Q: The target is a phosphoesterase from the Patescibacteria group, possibly a single domain of it: MKIAILSDTHDNTPVIVWIIEYLNQQGITTALHAGDVINPGVLFRFRDHYQGHLHFVFGNNDGEQALAERRANEAPNLTCHLQEMRLELEGKKLFMNHYSSISESVAKSGEFDVSIGGHDHEYRVIEYGQSLFINPGNTVTKDKWLPQPADEESGFVVLDLSTMKHERIMPPKELW

The starting binder is an antibody Fv: VH: EVQLQQSGAELVRPGALVKLSCKASGFTLTYYNMHWVKQRPEQGLELIGWILTYSGNTIYDPKFQDKASITADTSSNTAYLQLSSLTSEDTAVYYCARLTATDGLYWGQGTTLTVSS VL: DIKMTQSPSSMSASLGESVTITCKASRDIYGDLSWYQQKPWKSPKTLIYYADNLADGVPSRFSGSGSGQDYSLTISSLESDDTATYYCLQEVSLTWTFGSGTKLELK

In silico complex, binder last:
């Protein structure tokens, strides 16, 4: 089973749309979003276009959380976990919180097979014993809000739960 | 080329049941949500509901909850709208539409349903 | 429920004119608005999706704008082929709401 892991998408609609179409075409039916969606409209794009199921938590910049939670509860393919997700998929225990400081500490505890964070926009995958910590980075394209290091800050992660191998997927450059 | 081919016009009596079809070609049905829309003269466009074609999950507008049943058959690449307990208010053109994130709705040609005693 | 108020209900304009059709939502719809053209005896055709994105094959004289509750469709340099009824659609709610339509006729 392959899952998608993304975070800090903010309101980058062209990249979000591309990601949804990619996941549908690849048959990836579970997506995890570690927060900072910013606008509930991004969640509606997943609701309306993603054939799989999106699980998400709130980040520090998520406004209108009551609306986002209500709309997720109505949708058959969205689940809001509020601030923290605990889920079991294919016998793997998964933890997700927007703050990487929390999720990385959870990975170090060894209680989960996968621990997912975001917030700092830094892509990294770190093994702590038998636990895998993942920060998928952001999907913000080149803009004036962030320092733009060479092309490495925008993308998401596909994790194969059967092998525990991961791959970073980056959007086409024409979407930047 | 993307095409949605809807079934032919139907003339039915009140109280009957009808099943309308929408066959997709040029794309895989399970990649997209499929929508059904009703249009009566002077009433404009009304969403009936939609289906997540991969899972089979359905959502209905409350006005159609007890009227409509939406299904999809992935093996034939076809979506269906079943309407029950027909009345003259069900006389309309019915559209199926594929929703995409990059182009919005792509509409079928429509099926005219006439409910007449 | 999100109510869509589309204006005007009908209009007449001359070739080459610029016309604007508006939709107002009863609450914020976050740019989840599309515009459709329907010619007599034909199915609707998508013009604009997500408020301001032009659908494939749609001439660039069509444009969408707006945010929050207020949205507009503009047709610059009107052509005879633009005689149709135009609808907006909000996609924020699980069960969508269409505008009542604007019938555009050429003088």
């Amino acid at each position: 089973m392959k899952i998608a892991i993304l975070s800090d998408t903010h309101d980058n609609t062209p990249v979000i749309v591309w990601i949804i179409e990619y996941l549908n075409q690849q048959g990836i039916t579970t997506a995890l979003h570690a927060g900072d969606v910013i606008n509930p409209g991004v969640l509606f794009r997943f609701r309306d276009h993603y054939q799989g199921h999106l699980h998400f938590v709130f980040g520090n910049n998520d406004g209108e959380q009551a609306l986002a939670e209500r709309r997720a509860n109505e949708a058959p393919n969205l689940t809001c976990h509020l601030q923290e997700m605990r889920l079991e998929l294919e016998g793997k225990k998964l933890f997700m919180n927007h703050y990487s400081s929390i999720s990385e500490s959870v990975a170090k505890s060894g209680e989960f097979d996968v621990s997912i964070g975001g917030h700092d926009h830094e892509y990294r995958v770190i093994e702590y014993g038998q636990s895998l910590f993942i920060n998928p980075g952001n999907t913000v394209t080149k803009d004036k809000w962030l320092p733009q290091p060479a092309d490495e800050e925008s993308g998401f992660v596909v994790l194969d739960l059967s092998t525990m191998k991961h791959e970073r997927i980056m959007p086409p450059k024409e979407l930047w | 080329e993307v095409q949605l081919q809807q079934s032919g016009a139907e003339l039915v009596r009140p109280g009957a049941l009808v099943k309308l079809s929408c066959k997709a070609s040029g794309f895989t049905l399970t990649y997209y949500n499929m929508h059904w829309v009703k249009q009566r003269p002077e009433q404009g466009l009304e969403l009936i509901g939609w289906i997540l074609t991969y899972s089979g999950n359905t959502i209905y507008d409350p006005k159609f909850q007890d009227k409509a049943s939406i299904t999809a058959d992935t093996s034939s690449n076809t979506a269906y709208l079943q309407l029950s307990s027909l009345t003259s208010e069900d006389t309309a053109v019915y559209y199926c539409a594929r929703l995409t994130a990059t182009d919005g709705l792509y509409w079928g040609q429509g099926t005219t349903l006439t409910v007449s005693s | 429920d999100i109510k869509m108020t589309q204006s005007p209900s009908s209009m007449s304009a001359s070739l080459g004119e610029s016309v604007t059709i508006t939709c107002k939502a009863s609450r914020d719809i976050y740019g989840d608005l599309s515009w459709y053209q329907q010619k007599p005896w034909k199915s609707p055709k998508t013009l604009i999706y997500y408020a301001d994105n032009l659908a494939d094959g749609v001439p660039s004289r069509f444009s969408g704008s707006g945010s929050g509750q207020d949205y507009s469709l503009t047709i610059s340099s009107l052509e005879s082929d633009d005689t149709a009824t135009y609808y907006c659609l909000q996609e924020v709610s699980l069960t969508w709401t269409f505008g009542s339509g604007t019938k555009l006729e050429l003088k």

Where do they meet?

A: The site is largely helical. Target Phe44, Arg45, Arg47, Asp48 and His49 form its core, with Glu64, Leu67 and Arg71 facing the light chain. The heavy chain reaches target Val17 and Asn24, along with loops carrying Gln51, Pro76 and Asn77. Numbering is sequential along each chain. All structures and outcomes here are computed predictions, with no experiment behind them.

Q: In the first trial, does heavy-chain I59L strengthen binding?

A: No, predicted binding gets much weaker. Heavy-chain Ile59, in CDR-H2, rests against target Pro76, and with leucine the antibody cannot be placed reliably. Moving the side chain's branch point may spoil the fit, though that contact hardly explains so large a loss. The starting design remains the baseline.

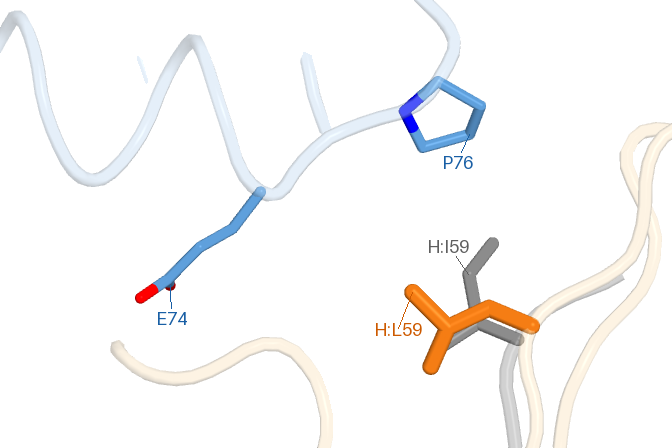
Heavy-chain I59L near target Glu74 and Pro76, with the old side chain gray, the new one orange and target residues blue. Only one of the repeated predictions is pictured each time, with dashes for its possible hydrogen bonds; the text follows the consensus of the predictions, so the two can differ.

Q: Which direction does affinity move with heavy-chain T30V/T102Q plus light-chain Y30F?

A: Sharply downward, in the prediction. Heavy-chain Thr30 grazes target Gln51, and Thr102 grazes target Val17 and Glu21. Light-chain Tyr30 lies against target Phe44, Glu64 and Leu67, hydrogen bonding to Glu64. Each mutation removes a hydroxyl, but no dependable complex emerges, and none can be singled out.

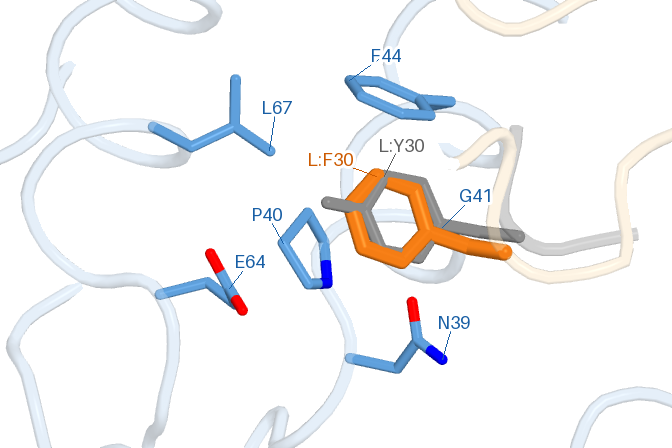
Light-chain Y30F with target Phe44, Glu64 and Leu67.

Q: Heavy-chain Y32R/L99I with light-chain D32H: good idea or bad idea for binding?

A: Bad idea; predicted binding drops steeply. Heavy-chain Leu99 sits against target Asp48 and His49. Heavy-chain Tyr32 only brushes target Gln51, as light-chain Asp32 does target Phe44 and Arg45. Disturbing the core of the site may be costly, but the mutant's placement is too uncertain to tell.

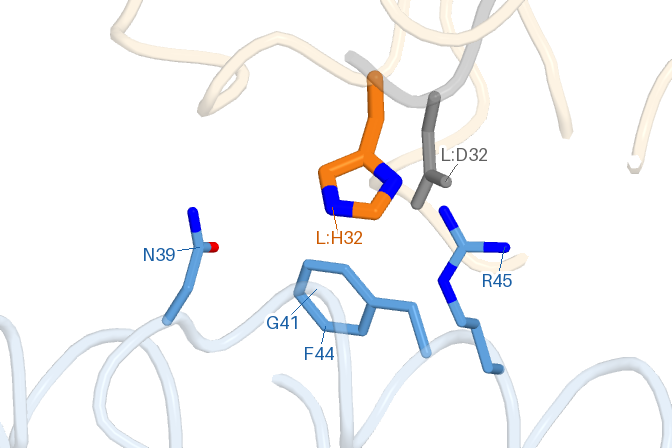
Light-chain D32H with target Phe44 and Arg45.

Q: Does light-chain Y30F alone strengthen binding?

A: No, predicted binding stays about the same, so the baseline stands. Phenylalanine keeps the contact with target Leu67 but loses Phe44 and Glu64, while heavy-chain Thr53 gains a hydrogen bond to target Gln51. The tyrosine hydroxyl seems dispensable, which suggests that the earlier loss involved heavy-chain T30V, T102Q or the combination.

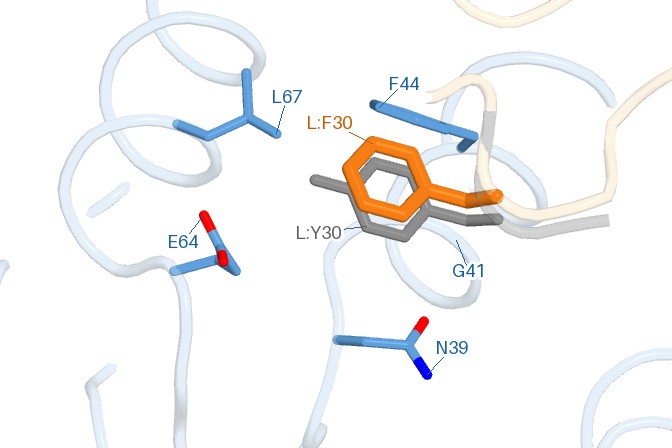
Light-chain Y30F beside target Phe44, Glu64 and Leu67.

Q: Which way does affinity move with light-chain V92E?

A: Upward, by the prediction, and this becomes the baseline. Light-chain Val92, in CDR-L3, leans on target Phe44 and makes a backbone hydrogen bond to target Arg47. Glutamate preserves both and adds a salt bridge to target Arg71. The gain plausibly comes from reaching a positive charge without giving up the existing fit.

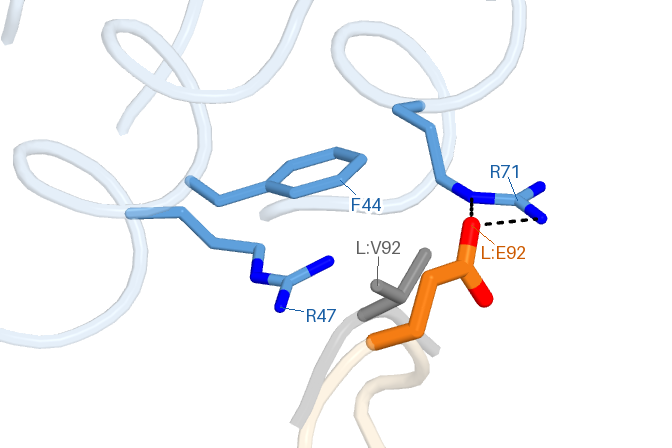
Light-chain V92E with target Phe44, Arg47 and Arg71.

Q: Heavy-chain Y31L/Y54F/N57D: good idea or bad?

A: Good idea; predicted affinity rises, and all three join the baseline. On the heavy chain, Leu31 still touches target Asn24 but loses tyrosine's backbone hydrogen bond to it and the contact with Gln25. Phe54 keeps its contacts with target Thr29 and Gln51 and adds Gly52. Asp57 settles against target Pro76, which asparagine only skimmed. Closer packing may outweigh the losses, which include heavy-chain Thr53's backbone bond to target Gln51, but no single mutation can take the credit.

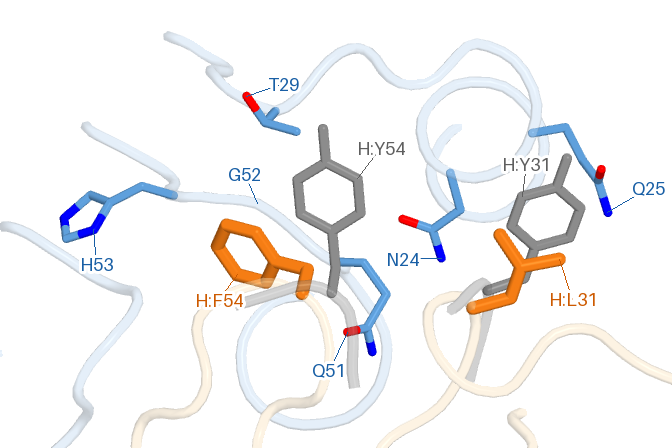
Heavy-chain Y31L/Y54F with target Asn24, Gln25, Thr29, Gln51 and Gly52.

Q: Does heavy-chain L52D strengthen binding?

A: No, binding is predicted to get far weaker. Heavy-chain Leu52 nestles against target Asn77, and the aspartate version finds no convincing bound arrangement. A shorter, charged side chain probably sacrifices packing and is costly to strip of water.

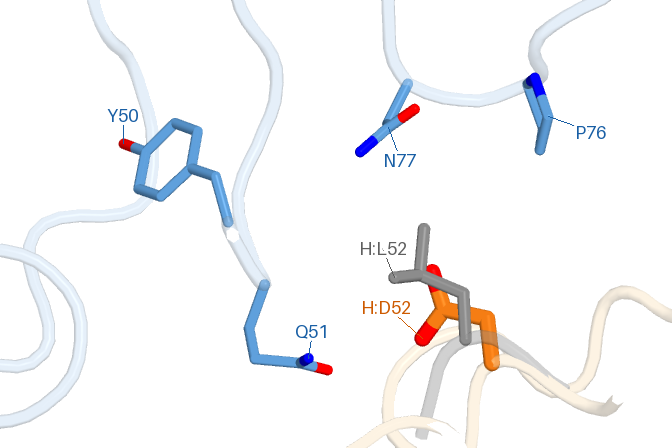
Heavy-chain L52D with target Gln51, Pro76 and Asn77.

Q: Where does affinity go with heavy-chain F54Y/T100S plus light-chain S93E?

A: Nowhere much; predicted affinity stays put, as does the baseline. Heavy-chain Tyr54 retains target Thr29 and Gln51 but loses Gly52 and the backbone bond to Gln51. Heavy-chain Ser100 remains marginal at target His49, as does light-chain Glu93 at target Arg47 and Arg71. A backbone hydrogen bond gained between heavy-chain Ala101 and target His49 may offset the losses.

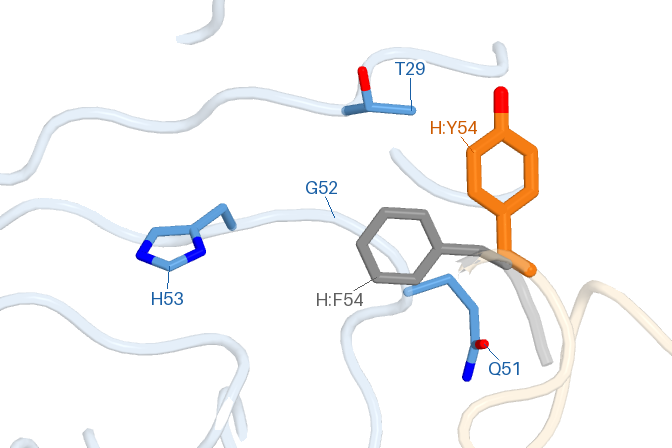
Heavy-chain F54Y with target Thr29, Gln51 and Gly52.

Q: Heavy-chain D57E/L99R with light-chain E92R: good or bad for binding?

A: Neither, really. Predicted binding holds steady, and the baseline is unchanged. Light-chain Arg92 loses the salt bridge to target Arg71 but keeps the Phe44 and Arg47 contacts. Heavy-chain Arg99 preserves leucine's packing and adds a salt bridge to target Asp48, while heavy-chain Glu57 stays on target Pro76. One bridge may compensate for the other, though this trial isolates neither.

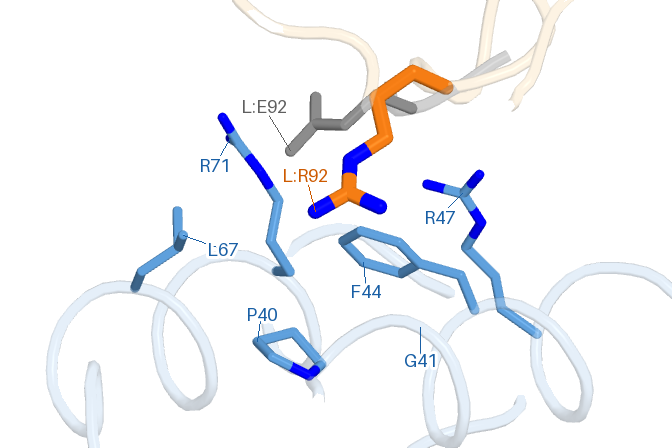
Light-chain E92R with target Phe44, Arg47 and Arg71.

Q: Does light-chain Y50F/E92K/L94F strengthen binding?

A: No, modelled binding gets much weaker. Light-chain Tyr50 lies against target Arg45 and hydrogen bonds to His49, while light-chain Leu94 meets target Arg47, Glu74 and Ala75. The mutations remove that tyrosine's hydroxyl, reverse the charge facing target Arg71 and replace the leucine with a ring. Any could contribute, and there is no trustworthy complex to distinguish them.

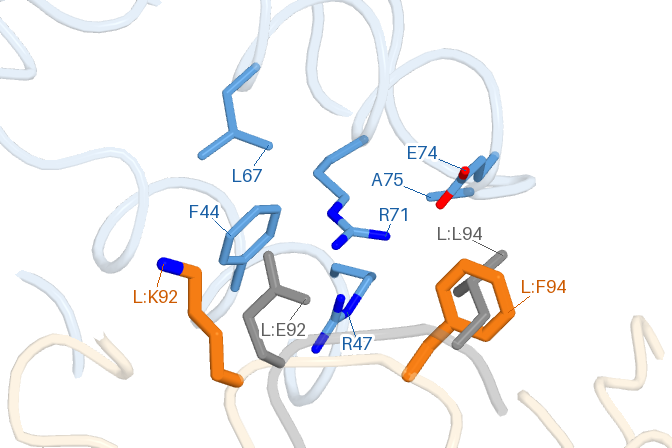
Light-chain E92K/L94F with target Phe44, Arg47, Arg71 and Glu74.

Q: Which direction does affinity move with light-chain R27W/Y30V/Y50D?

A: Far downward, as computed. On the light chain, Trp27 removes a positive charge near target Arg70 and Arg71 but finds no lasting contact. Val30 only grazes target Phe44 and Leu67, where tyrosine pressed against Glu64 and Leu67. Asp50 forms a salt bridge with target Arg45, giving up tyrosine's packing there and its hydrogen bond to His49. Better charge matching apparently cannot replace the lost aromatic contacts.

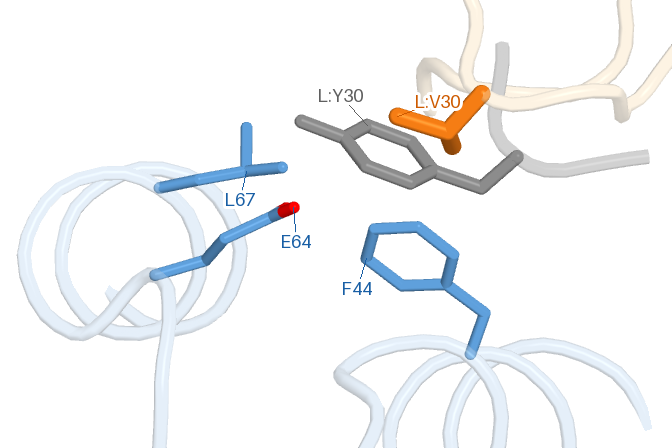
Light-chain Y30V with target Phe44, Glu64 and Leu67.

Q: Heavy-chain N33Y: good idea or bad idea?

A: Bad idea; expected binding drops sharply. Heavy-chain Asn33 hydrogen bonds to target Gln51 and the backbone of Asp48. Tyrosine instead spreads along target Arg47 through Gln51, bonding to the target's Asn77 and its Arg47 and Tyr50 backbone. These richer contacts don't explain the drop. Perhaps the large ring strains a spot that suits a compact amide.

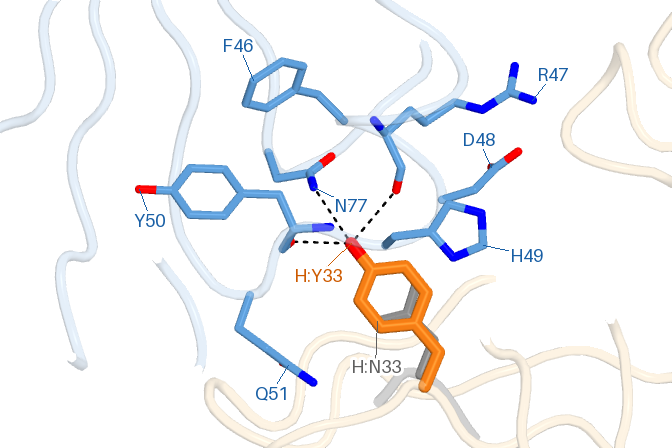
Heavy-chain N33Y with target Arg47, Asp48, Tyr50, Gln51 and Asn77.

Q: Does heavy-chain L52I with light-chain S93E/L94F strengthen binding?

A: No, predicted binding stays about the same, and nothing is carried forward. Heavy-chain Ile52 keeps target Asn77 and adds Gln51, while light-chain Glu93 turns a glancing contact with target Arg71 into a salt bridge. Light-chain Phe94 keeps target Glu74 but loses Arg47 and Ala75. The gains and losses may cancel.

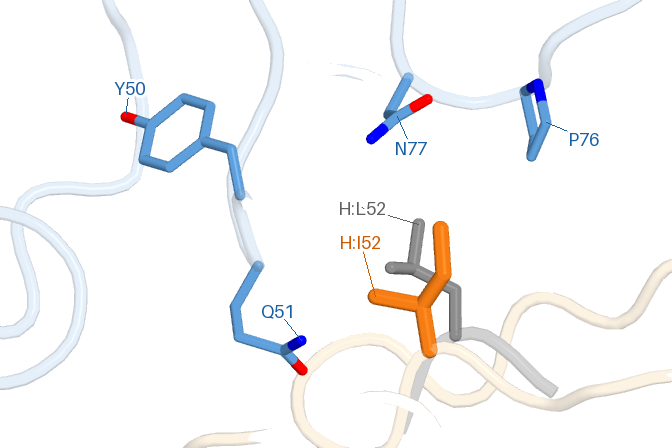
Heavy-chain L52I with target Gln51 and Asn77.

Q: Which way does affinity move with heavy-chain T53Y?

A: Downward, according to the prediction. Heavy-chain Thr53 scarcely reaches target Gln51 in the baseline, whereas tyrosine makes a backbone hydrogen bond to it. Heavy-chain Leu31 gains target Gln25 and heavy-chain Phe54 loses target Gly52, but those shifts also occur in neutral trials, so the contacts leave this decline unexplained.

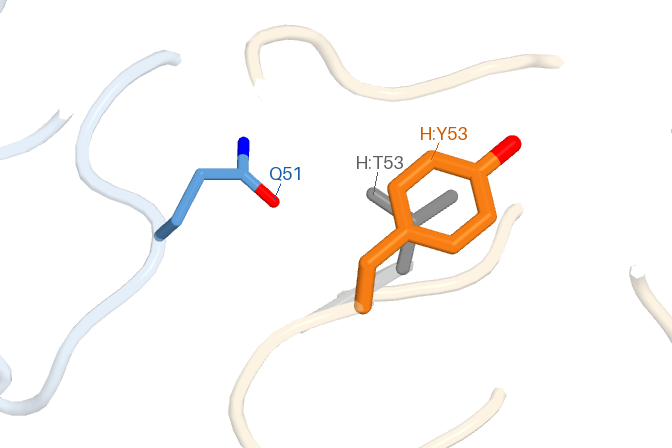
Heavy-chain T53Y with target Gln51.

Q: Heavy-chain L31K with light-chain E91Y/E92W: good or bad for binding?

A: Bad; predicted binding falls a long way. In the baseline, heavy-chain Leu31 touches target Asn24, and light-chain Glu91 and Glu92 both make backbone hydrogen bonds to target Arg47. The mutant has no reliable placement. Adjacent bulky rings might crowd this loop, and tryptophan cannot form the salt bridge to target Arg71, but the lysine could also contribute.

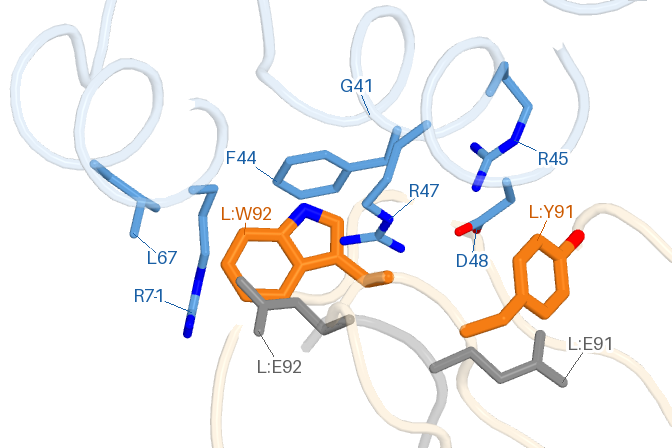
Light-chain E91Y/E92W with target Phe44, Arg47, Asp48 and Arg71.

Q: Does heavy-chain L31F/Y32M/L52P strengthen binding?

A: No, computed binding gets far weaker. Heavy-chain Leu31 and Leu52 contact target Asn24 and Asn77 respectively, with heavy-chain Tyr32 just brushing target Gln51. How the mutant would sit is unresolved. Proline could distort CDR-H2 and remove leucine's packing, though its effect cannot be separated from the other mutations.

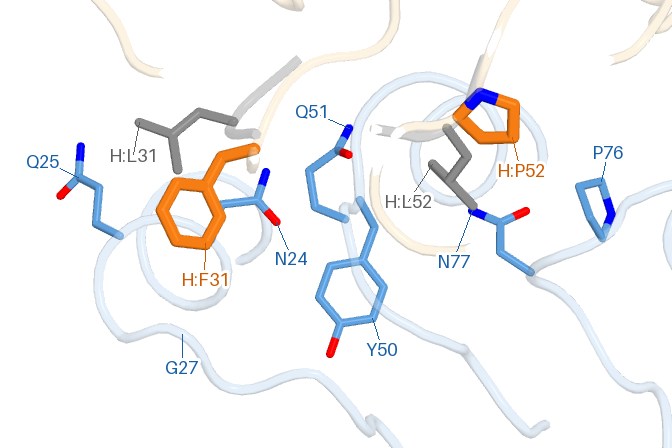
Heavy-chain L31F/L52P with target Asn24, Gln51 and Asn77.

Q: Which direction does affinity move with heavy-chain T30G/I59E/T102R?

A: Steeply downward, in the prediction. On the heavy chain, Gly30 stays peripheral to target Gln51, and Glu59 still meets target Pro76. Arg102 lies against target Val17 and forms a salt bridge with Glu21, both of which threonine only skimmed. However, heavy-chain Asp57 loses target Pro76, and heavy-chain Phe54 loses target Gly52. A second acid near Asp57 may unsettle that patch, but the cause is not isolated.

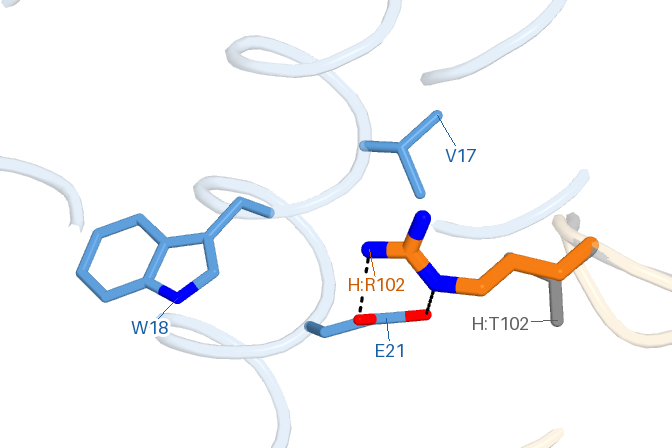
Heavy-chain T102R with target Val17, Trp18 and Glu21.

Q: Which design comes out best overall?

A: The one carrying heavy-chain Y31L/Y54F/N57D and light-chain V92E: VH: EVQLQQSGAELVRPGALVKLSCKASGFTLTLYNMHWVKQRPEQGLELIGWILTFSGDTIYDPKFQDKASITADTSSNTAYLQLSSLTSEDTAVYYCARLTATDGLYWGQGTTLTVSS VL: DIKMTQSPSSMSASLGESVTITCKASRDIYGDLSWYQQKPWKSPKTLIYYADNLADGVPSRFSGSGSGQDYSLTISSLESDDTATYYCLQEESLTWTFGSGTKLELK

It is predicted to bind far better than the start, with moderate confidence in the modelled interface.

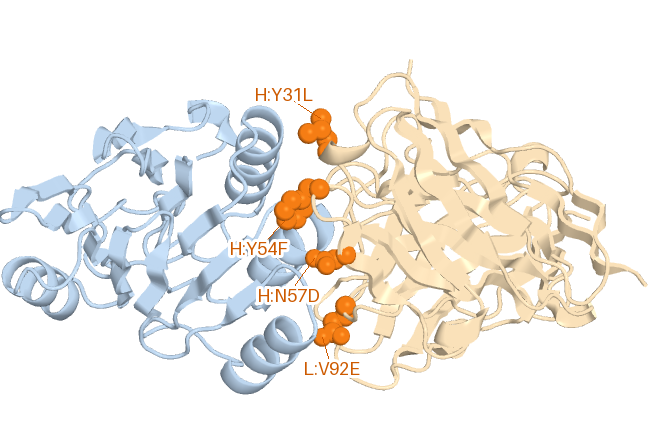
The whole final complex, with the target pale blue, the binder pale orange and side chains that differ from the start as orange spheres.

Q: What does this target want from a binder?

A: On the light chain, the predictions favor glutamate at 92, touching target Phe44, bonding to Arg47 through the backbone and pairing with Arg71. That charge is not indispensable, since arginine is tolerated alongside heavy-chain D57E/L99R. They also favor keeping an aromatic ring at light-chain 30 against target Leu67, and light-chain Tyr50 against target Arg45 and His49, although the evidence there comes mostly from combined mutations.

On the heavy chain, they favor compact Asn33 for hydrogen bonds to target Asp48 and Gln51, a branched hydrophobic residue at 52 against target Asn77, and Ile59 against target Pro76. Heavy-chain Leu31, Phe54 and Asp57 help as a set, while Leu99 and Ala101 cover target His49.

The predictions argue against aspartate at heavy-chain 52, tyrosine at heavy-chain 33 or 53, and even leucine at heavy-chain 59. Extra contacts or salt bridges do not reliably improve predicted binding, and the clearest gain comes from adding a charge pair while preserving the existing fit.